Researcher: The target is a ribbon-helix-helix antitoxin protein from Bacteroidaceae: MAKIIEYKTLKKRIVRAISKGNHSTKYIIEAVECELQYRDFCRAIAELQCEGIVSYSDELEGYYLTK

The starting binder is a nanobody, numbered sequentially along its chain: QVQLQESGGGLVQAGGSLRLSCAASGTTISTLNVGWYRQAPGKQREWVAGILSDGAIRYADFVKGRFTISRDNAKNTVFLQMNSLKPEDTAVYYCNRLDRGVSLSSSPWGKGTQVTVSS

Predicted starting complex, target first:
């Protein structure tokens, strides 16, 4: 059951989900359980990329930790 | 169908300025998280600047105040004002969604706009 996650916590959970091997948008959203917060997810993943924490691989079609 | 198109590149002397445009169609630009990227020959594409849907702005460290990203909702366009240009800024510049890979729409790279800075 999805529930509303505070934005700073959402960012941390996204990073953790990626670190555990969830690379597609679908799997990351499922692992974090943020299905009701799609706009917040899009903003969070964009911000994490600007911060140099997360990168998107066009070749692998997935999100990866930059470091 | 969401599309982003780059324009405004050209040849400029070192120290000069250019203003790049990223025009959106098929959606309202203020709903997007938009980034500028650049790719020099033989190098990987690198992020330059971003503007989030709520207006928050971010820059790569190498920008050092020389570039300014902005958004004009009436024109449905994101701009990159590039000042104090250096030969090292020579690249093809691209705009794209920062959150590309989100399943709602494909976000292919455009053709880009060439910026050439002569010494």
């Amino acid at each position: 059951m999805a529930k509303i996650i505070e934005y700073k916590t959402l960012k941390k959970r996204i990073v953790r989900a990626i670190s555990k091997g969830n690379h597609s948008t679908k799997y990351i959203i499922e692992a974090v359980e943020c299905e009701l917060q799609y706009r917040d997810f899009c903003r969070a993943i964009a911000e994490l990329q600007c911060e140099g924490i997360v990168s998107y691989s066009d070749e692998l079609e997935g999100y990866y930790l930059t470091k | 169908q969401v599309q982003l198109q780059e324009s405004g590149g050209g040849l400029v002397q070192a120290g000069g300025s250019l203003r790049l445009s990223c025009a959106a169609s098929g959606t309202t630009i203020s709903t997007l998280n938009v980034g500028w990227y650049r790719q020099a020959p033989g190098k990987q594409r690198e992020w330059v600047a971003g503007i989030l849907s709520d207006g928050a702005i971010r820059y790569a460290d190498f920008v050092k105040g020389r570039f300014t990203i902005s958004r004009d909702n009436a024109k449905n366009t994101v701009f990159l004002q590039m000042n104090s240009l250096k030969p090292e800024d020579t690249a093809v510049y691209y705009c794209n969604r920062l959150d590309r890979g989100v399943s709602l729409s494909s976000s292919p790279w455009g053709k880009g706009t060439q910026v050439t800075v002569s010494s």

How does it sit?

Modeller: Every structure and outcome here is computed rather than measured. The binder's CDR2 lies against the target helix carrying R43, A46, E47 and C50. CDR3 covers that helix from Y38 to C50 and reaches target T25, Y56 and D58. Binder N33 touches target A46, while framework W47 and W109 meet target C50 and D58, respectively.

Researcher: Would you expect L52→I with L98→F to help it engage the target?

Modeller: No, they should hinder engagement greatly. In the parent, our best design so far, both leucines rest on target A46. No reliable pose emerges, so a poor fit of the new shapes is only a guess.

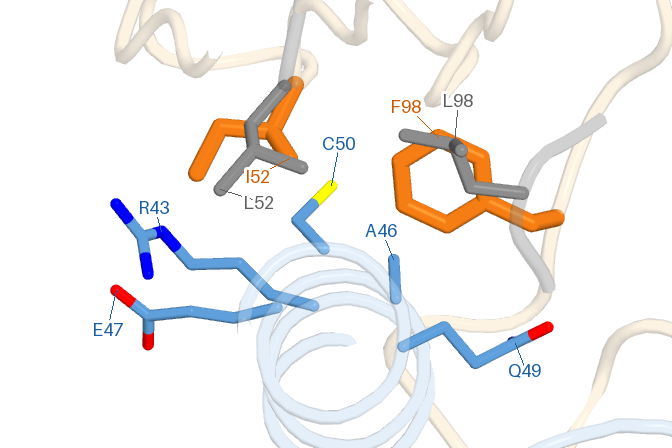
L52→I and L98→F overlaid on the parent's pose near target A46 and C50, with old side chains gray, new ones orange and target residues blue. Throughout, dashed lines are the polar contacts of just the one model drawn; the description keeps to bonds found in a majority of the models.

Researcher: Are R58→S and L104→F likely to hurt the interaction?

Modeller: Yes, likely a great deal. Binder S58 still touches target C50 but cannot replace arginine's salt bridge to target E47. Binder F104 loses leucine's contact with target Y38, and binder L52 leaves target A46. Any of these losses could matter.

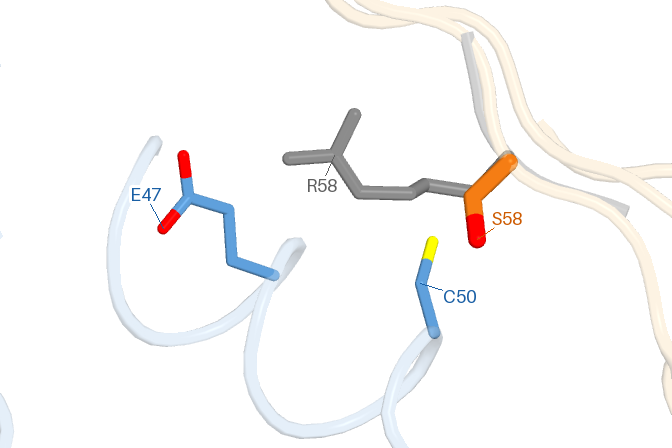
R58→S beside target E47 and C50.

Researcher: Would L98→A with V102→I hurt how it sticks?

Modeller: Yes, they're predicted to hurt badly, leaving the placement uncertain. Binder L98 covers target A46 and C50, and V102 covers target Y38, F41 and C42. Alanine may leave a gap, but the mutations can't be separated.

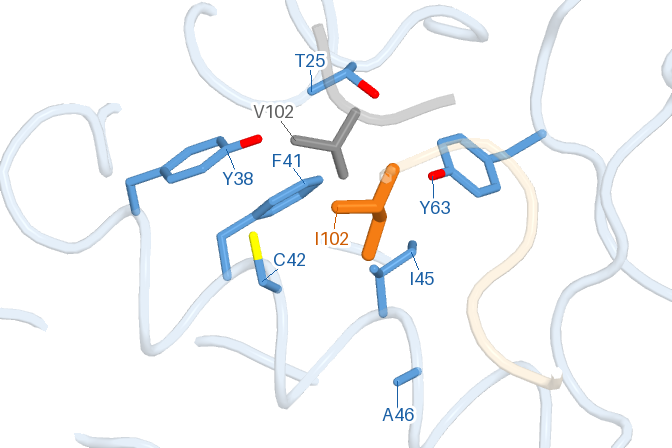
V102→I near target Y38, F41 and C42.

Researcher: Would N33→Y, D54→E and L98→F strengthen the grip?

Modeller: No, the predicted grip is far weaker, with no dependable pose. Two aromatic rings might crowd target A46, which binder N33 and L98 both touch. Glutamate keeps the charge that pairs with target R43, but lengthens its reach.

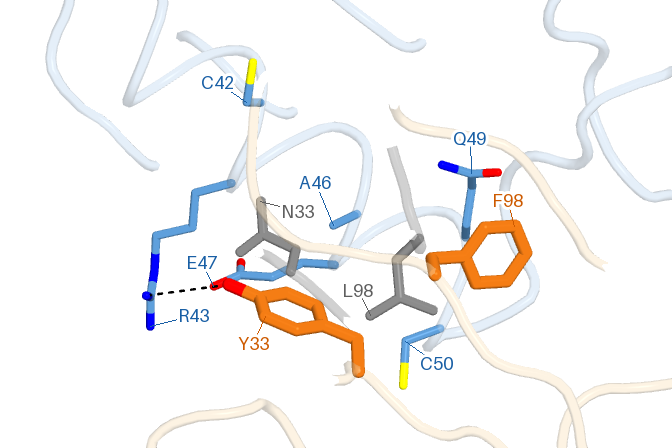
N33→Y and L98→F around target A46.

Researcher: Following D54→M and L104→F, how does it compare with the parent?

Modeller: It's predicted to bind far worse, and its position is unresolved. Neutral methionine cannot make binder D54's salt bridge to target R43, though the swap beside target Y38 may also contribute.

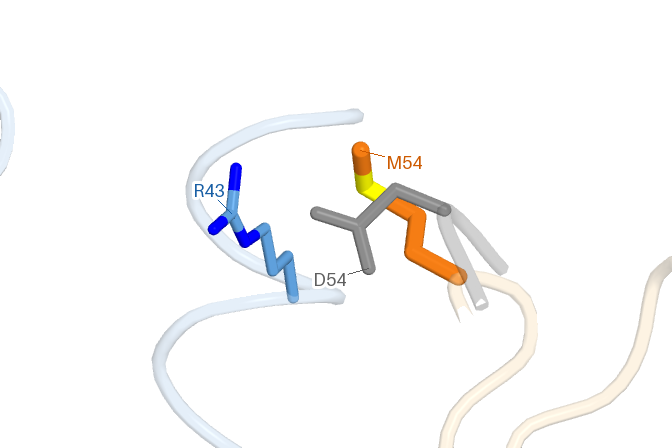
D54→M beside target R43.

Researcher: Should L52→K, A56→Y and L98→Y help engagement?

Modeller: No, they should hinder it severely. Lysine would put positive charge near target R43, which binder A56 only grazes, and tyrosine would add bulk over target A46 and C50. Without a trustworthy pose, these remain inferences.

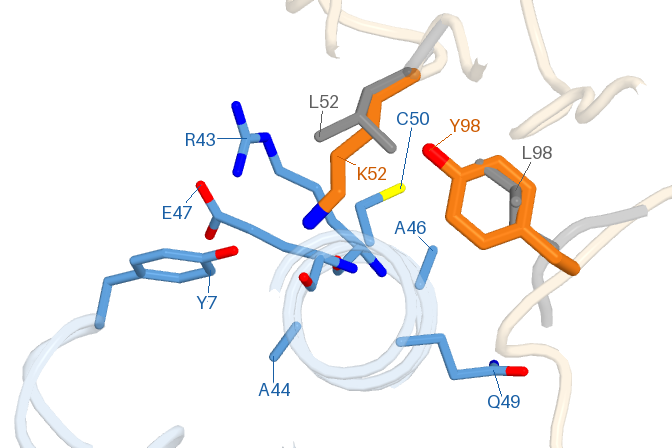
L52→K and L98→Y overlaid on the parent's pose near target R43, A46 and C50.

Researcher: Are R58→N, G101→P and S103→P likely to do harm?

Modeller: Yes, probably serious harm, and no convincing pose appears. Asparagine gives up the charge facing target E47. Prolines stiffen a loop and lack a backbone NH, possibly disturbing binder G101's hydrogen bond to target T25.

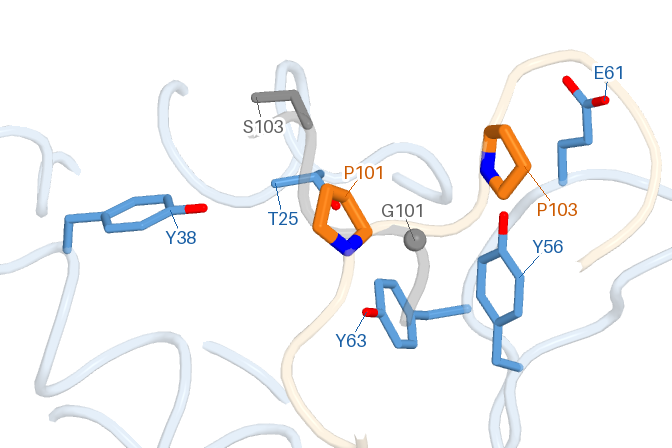
G101→P and S103→P overlaid on the parent's pose near target T25 and Y38.

Researcher: Would L52→Y with R100→W make it stick less well?

Modeller: Yes, much less well in the prediction, with no clear placement. Binder R100 lies against target Y56 and pairs with target D58; tryptophan cannot supply that charge. Tyrosine may also be too large for leucine's place on the helix.

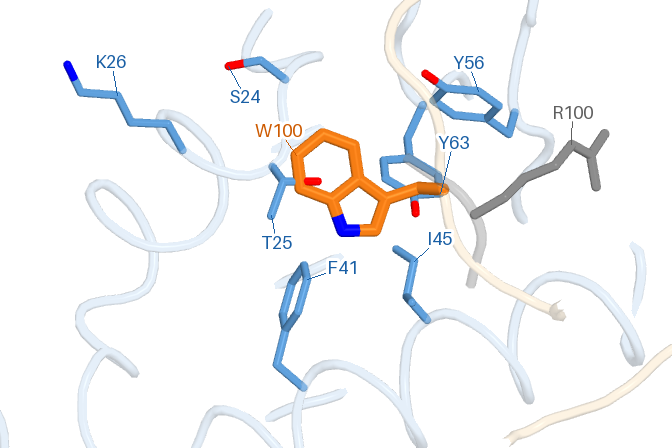
R100→W overlaid on the parent's pose near target T25, Y56 and Y63.

Researcher: Would D54→Y and R100→N tighten the grip?

Modeller: No, the modelled grip weakens sharply. The pose is uncertain, but neutralizing both residues plausibly costs their salt bridges to target R43 and D58.

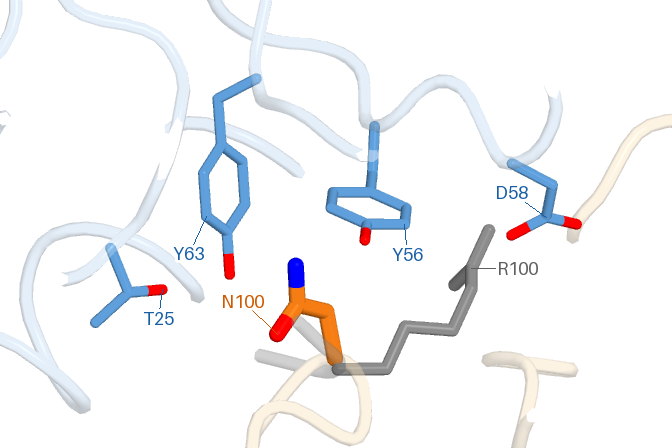
R100→N near target Y56 and D58.

Researcher: How does it compare after L98→M and G101→V?

Modeller: Predicted binding is far worse. Binder M98 keeps leucine's contacts and adds a backbone hydrogen bond to target Y63. Binder V101 trades its bond to target T25 for contact with target Y38. Binder R45 gains a salt bridge and R100 picks up target T25, but binder R58 loses target E47 and V102 loses target C42. New contacts alone don't guarantee improvement.

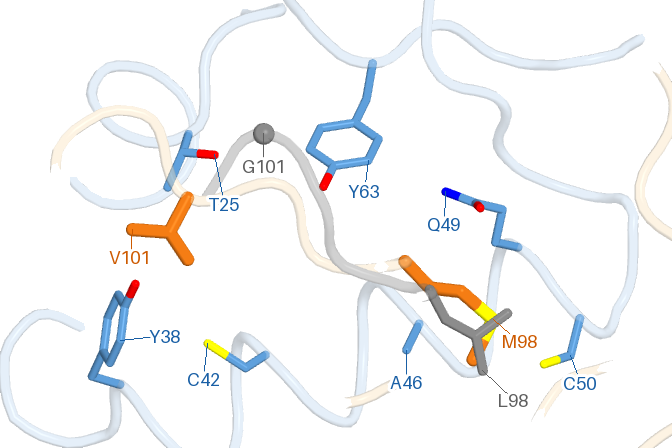
L98→M and G101→V near target T25, Y38 and C50.

Researcher: Would you expect I57→T with S105→G to help?

Modeller: Yes, they should help, and this design becomes the parent. Neither position touches the target consistently before or after, so contacts don't explain the gain. Glycine might let CDR3 settle more easily, but that is speculation.

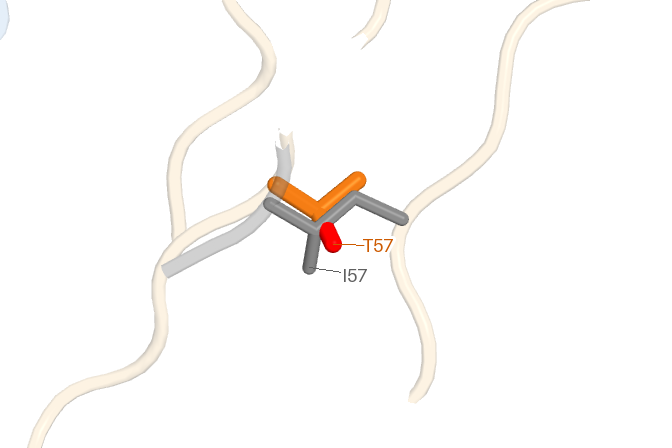
I57→T, with no target residue close enough to draw.

Researcher: Are N33→S, R100→K and G101→S likely to hurt?

Modeller: Yes, they likely hurt, so the parent stands. Binder S33 loses asparagine's hydrogen bond to the target C42 backbone. Binder K100 stays on target Y56 but loses the bridge to target D58, despite keeping its charge. Binder S101 bonds to target Y38 instead of T25, while binder V102 leaves target Y38 and C42.

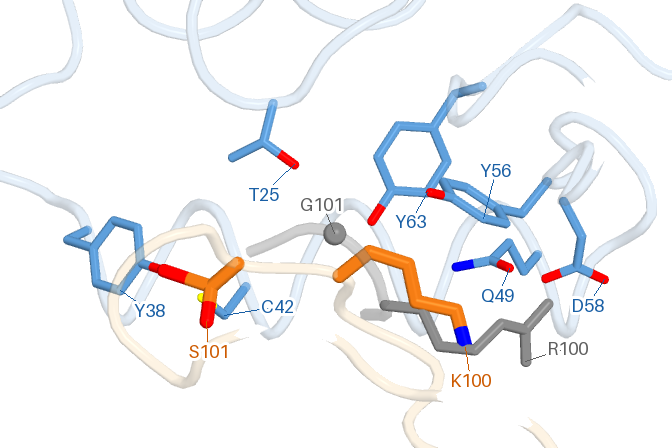
R100→K and G101→S near target Y38, Y56 and D58.

Researcher: Would L52→D, D99→I and G101→W hurt sticking?

Modeller: Yes, they're predicted to hurt greatly, and no credible pose results. Aspartate would put a negative charge near target E47. Isoleucine alters the contact with target C42, and tryptophan may crowd the loop near target T25.

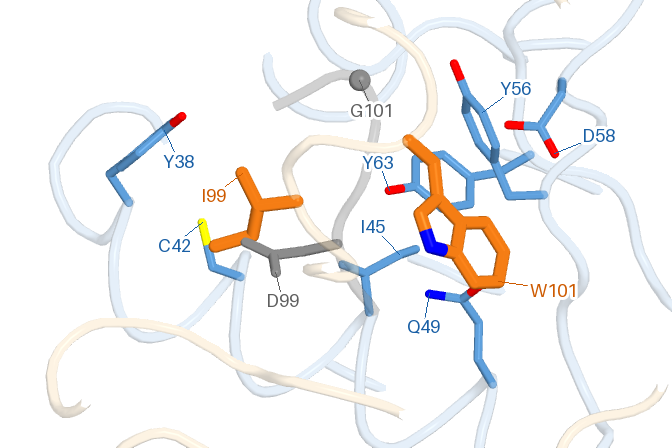
D99→I and G101→W overlaid on the parent's pose near target Y38, C42 and Y63.

Researcher: Would A56→S with V102→I strengthen the grip?

Modeller: No, it's expected to weaken greatly. Binder S56 only brushes target R43, as alanine does. Binder I102 keeps target T25 and Y38 but loses C42, while binder L52 and D54 lose packing against the helix. Small substitutions seem able to shift distant contacts.

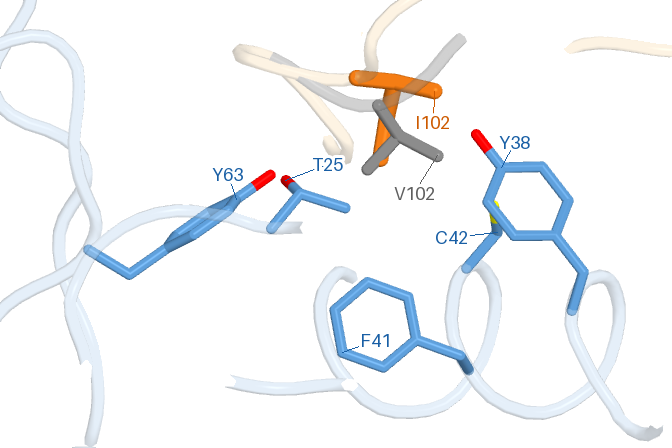
V102→I near target T25, Y38 and C42.

Researcher: Following L52→D and V102→T, how does it compare?

Modeller: It should bind far worse, with its placement unsettled. Both mutations make nonpolar side chains polar, perhaps spoiling their packing around target A46 and C42.

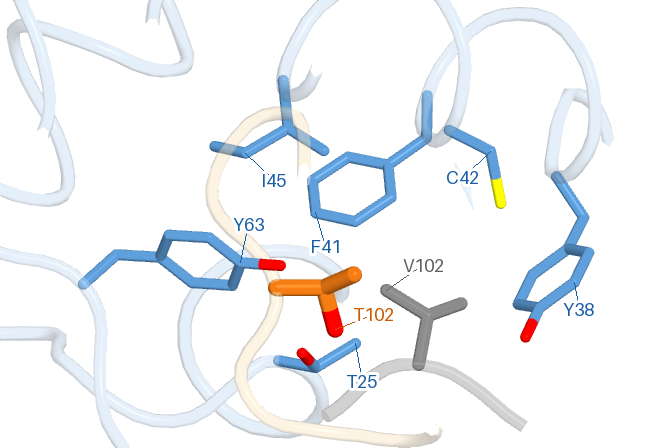
V102→T overlaid on the parent's pose near target Y38 and C42.

Researcher: Would you expect T28→I, S53→D and V102→I to help?

Modeller: Yes, they should help, and all three carry into the new parent. Serine 53 of the binder has no lasting contact, whereas aspartate forms salt bridges with target R39 and R43. Binder I28 stays off the interface, and I102 only grazes target T25, giving up valine's packing. Binder G101 gains a backbone bond to target Y63, and S106 now engages target Y56. The new charge pairing is a plausible cause, though it isn't isolated.

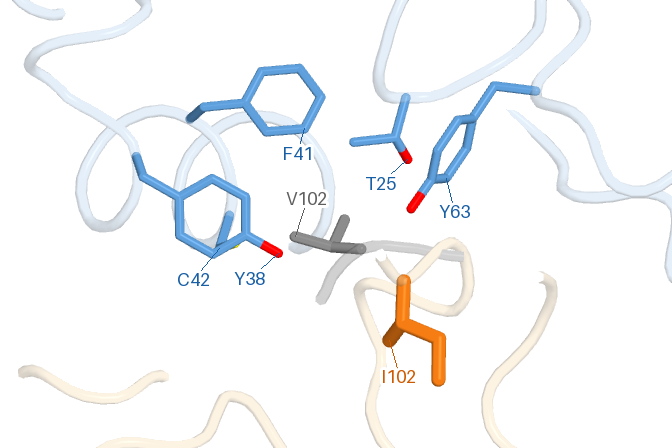
V102→I near target T25, Y38 and Y63.

Researcher: Are N33→Q and S106→G likely to hurt?

Modeller: Yes, likely by a lot. The longer glutamine lies against the helix but loses the hydrogen bond to the target C42 backbone. Glycine gives up serine's bond and packing with target Y56. Binder I102 gains packing, but binder R100 loses its backbone bond to target Y63.

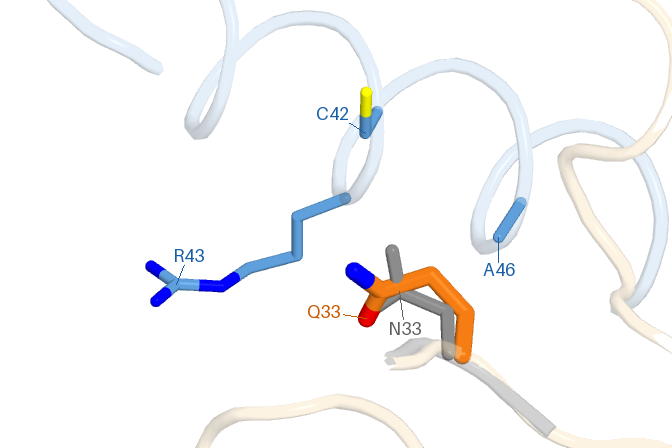
N33→Q beside target C42, R43 and A46.

Researcher: Would D53→S with S106→D hurt how it sticks?

Modeller: Yes, they're predicted to hurt badly. Binder S53 loses the bridges to target R39 and R43, D106 leaves target Y56, and G101 loses its bond to target Y63. This fits a role for binder D53, but the second mutation could share responsibility.

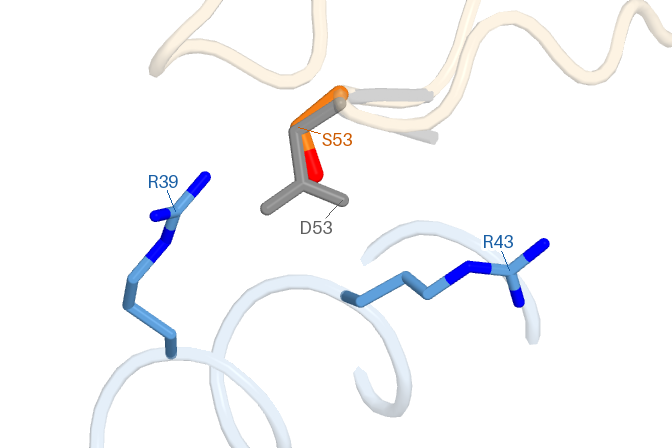
D53→S beside target R39 and R43.

Researcher: Which design is best overall?

Modeller: The one carrying T28→I, S53→D, I57→T, V102→I and S105→G. It is predicted to bind far better than the start, with a confidently modelled interface: QVQLQESGGGLVQAGGSLRLSCAASGTIISTLNVGWYRQAPGKQREWVAGILDDGATRYADFVKGRFTISRDNAKNTVFLQMNSLKPEDTAVYYCNRLDRGISLGSSPWGKGTQVTVSS

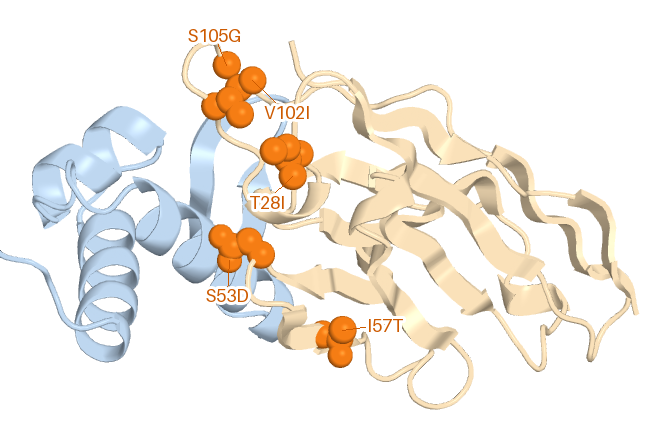
The final complex, with the target pale blue, the binder pale orange and side chains that differ from the start as orange spheres.

Researcher: What does this target want from a binder?

Modeller: The predictions favor complementary charges around a snug nonpolar center. Binder aspartates 53 and 54 face the target's R39 and R43 patch, binder R58 pairs with target E47, and binder R100 pairs with target D58. Between them, binder L52, L98 and W47 cover the helix from R43 to C50.

They also favor precise hydrogen bonding: binder N33 to the target C42 backbone, G101 to target T25 and Y63, S106 to target Y56, and W109 to target D58.

Avoid neutralizing those charges, replacing the central leucines with aromatic or charged residues, or enlarging binder G101. Even conservative swaps deserve caution, and V102→I appears in both better and worse designs. Because mutations always come in groups, these preferences are inferences rather than individually established effects.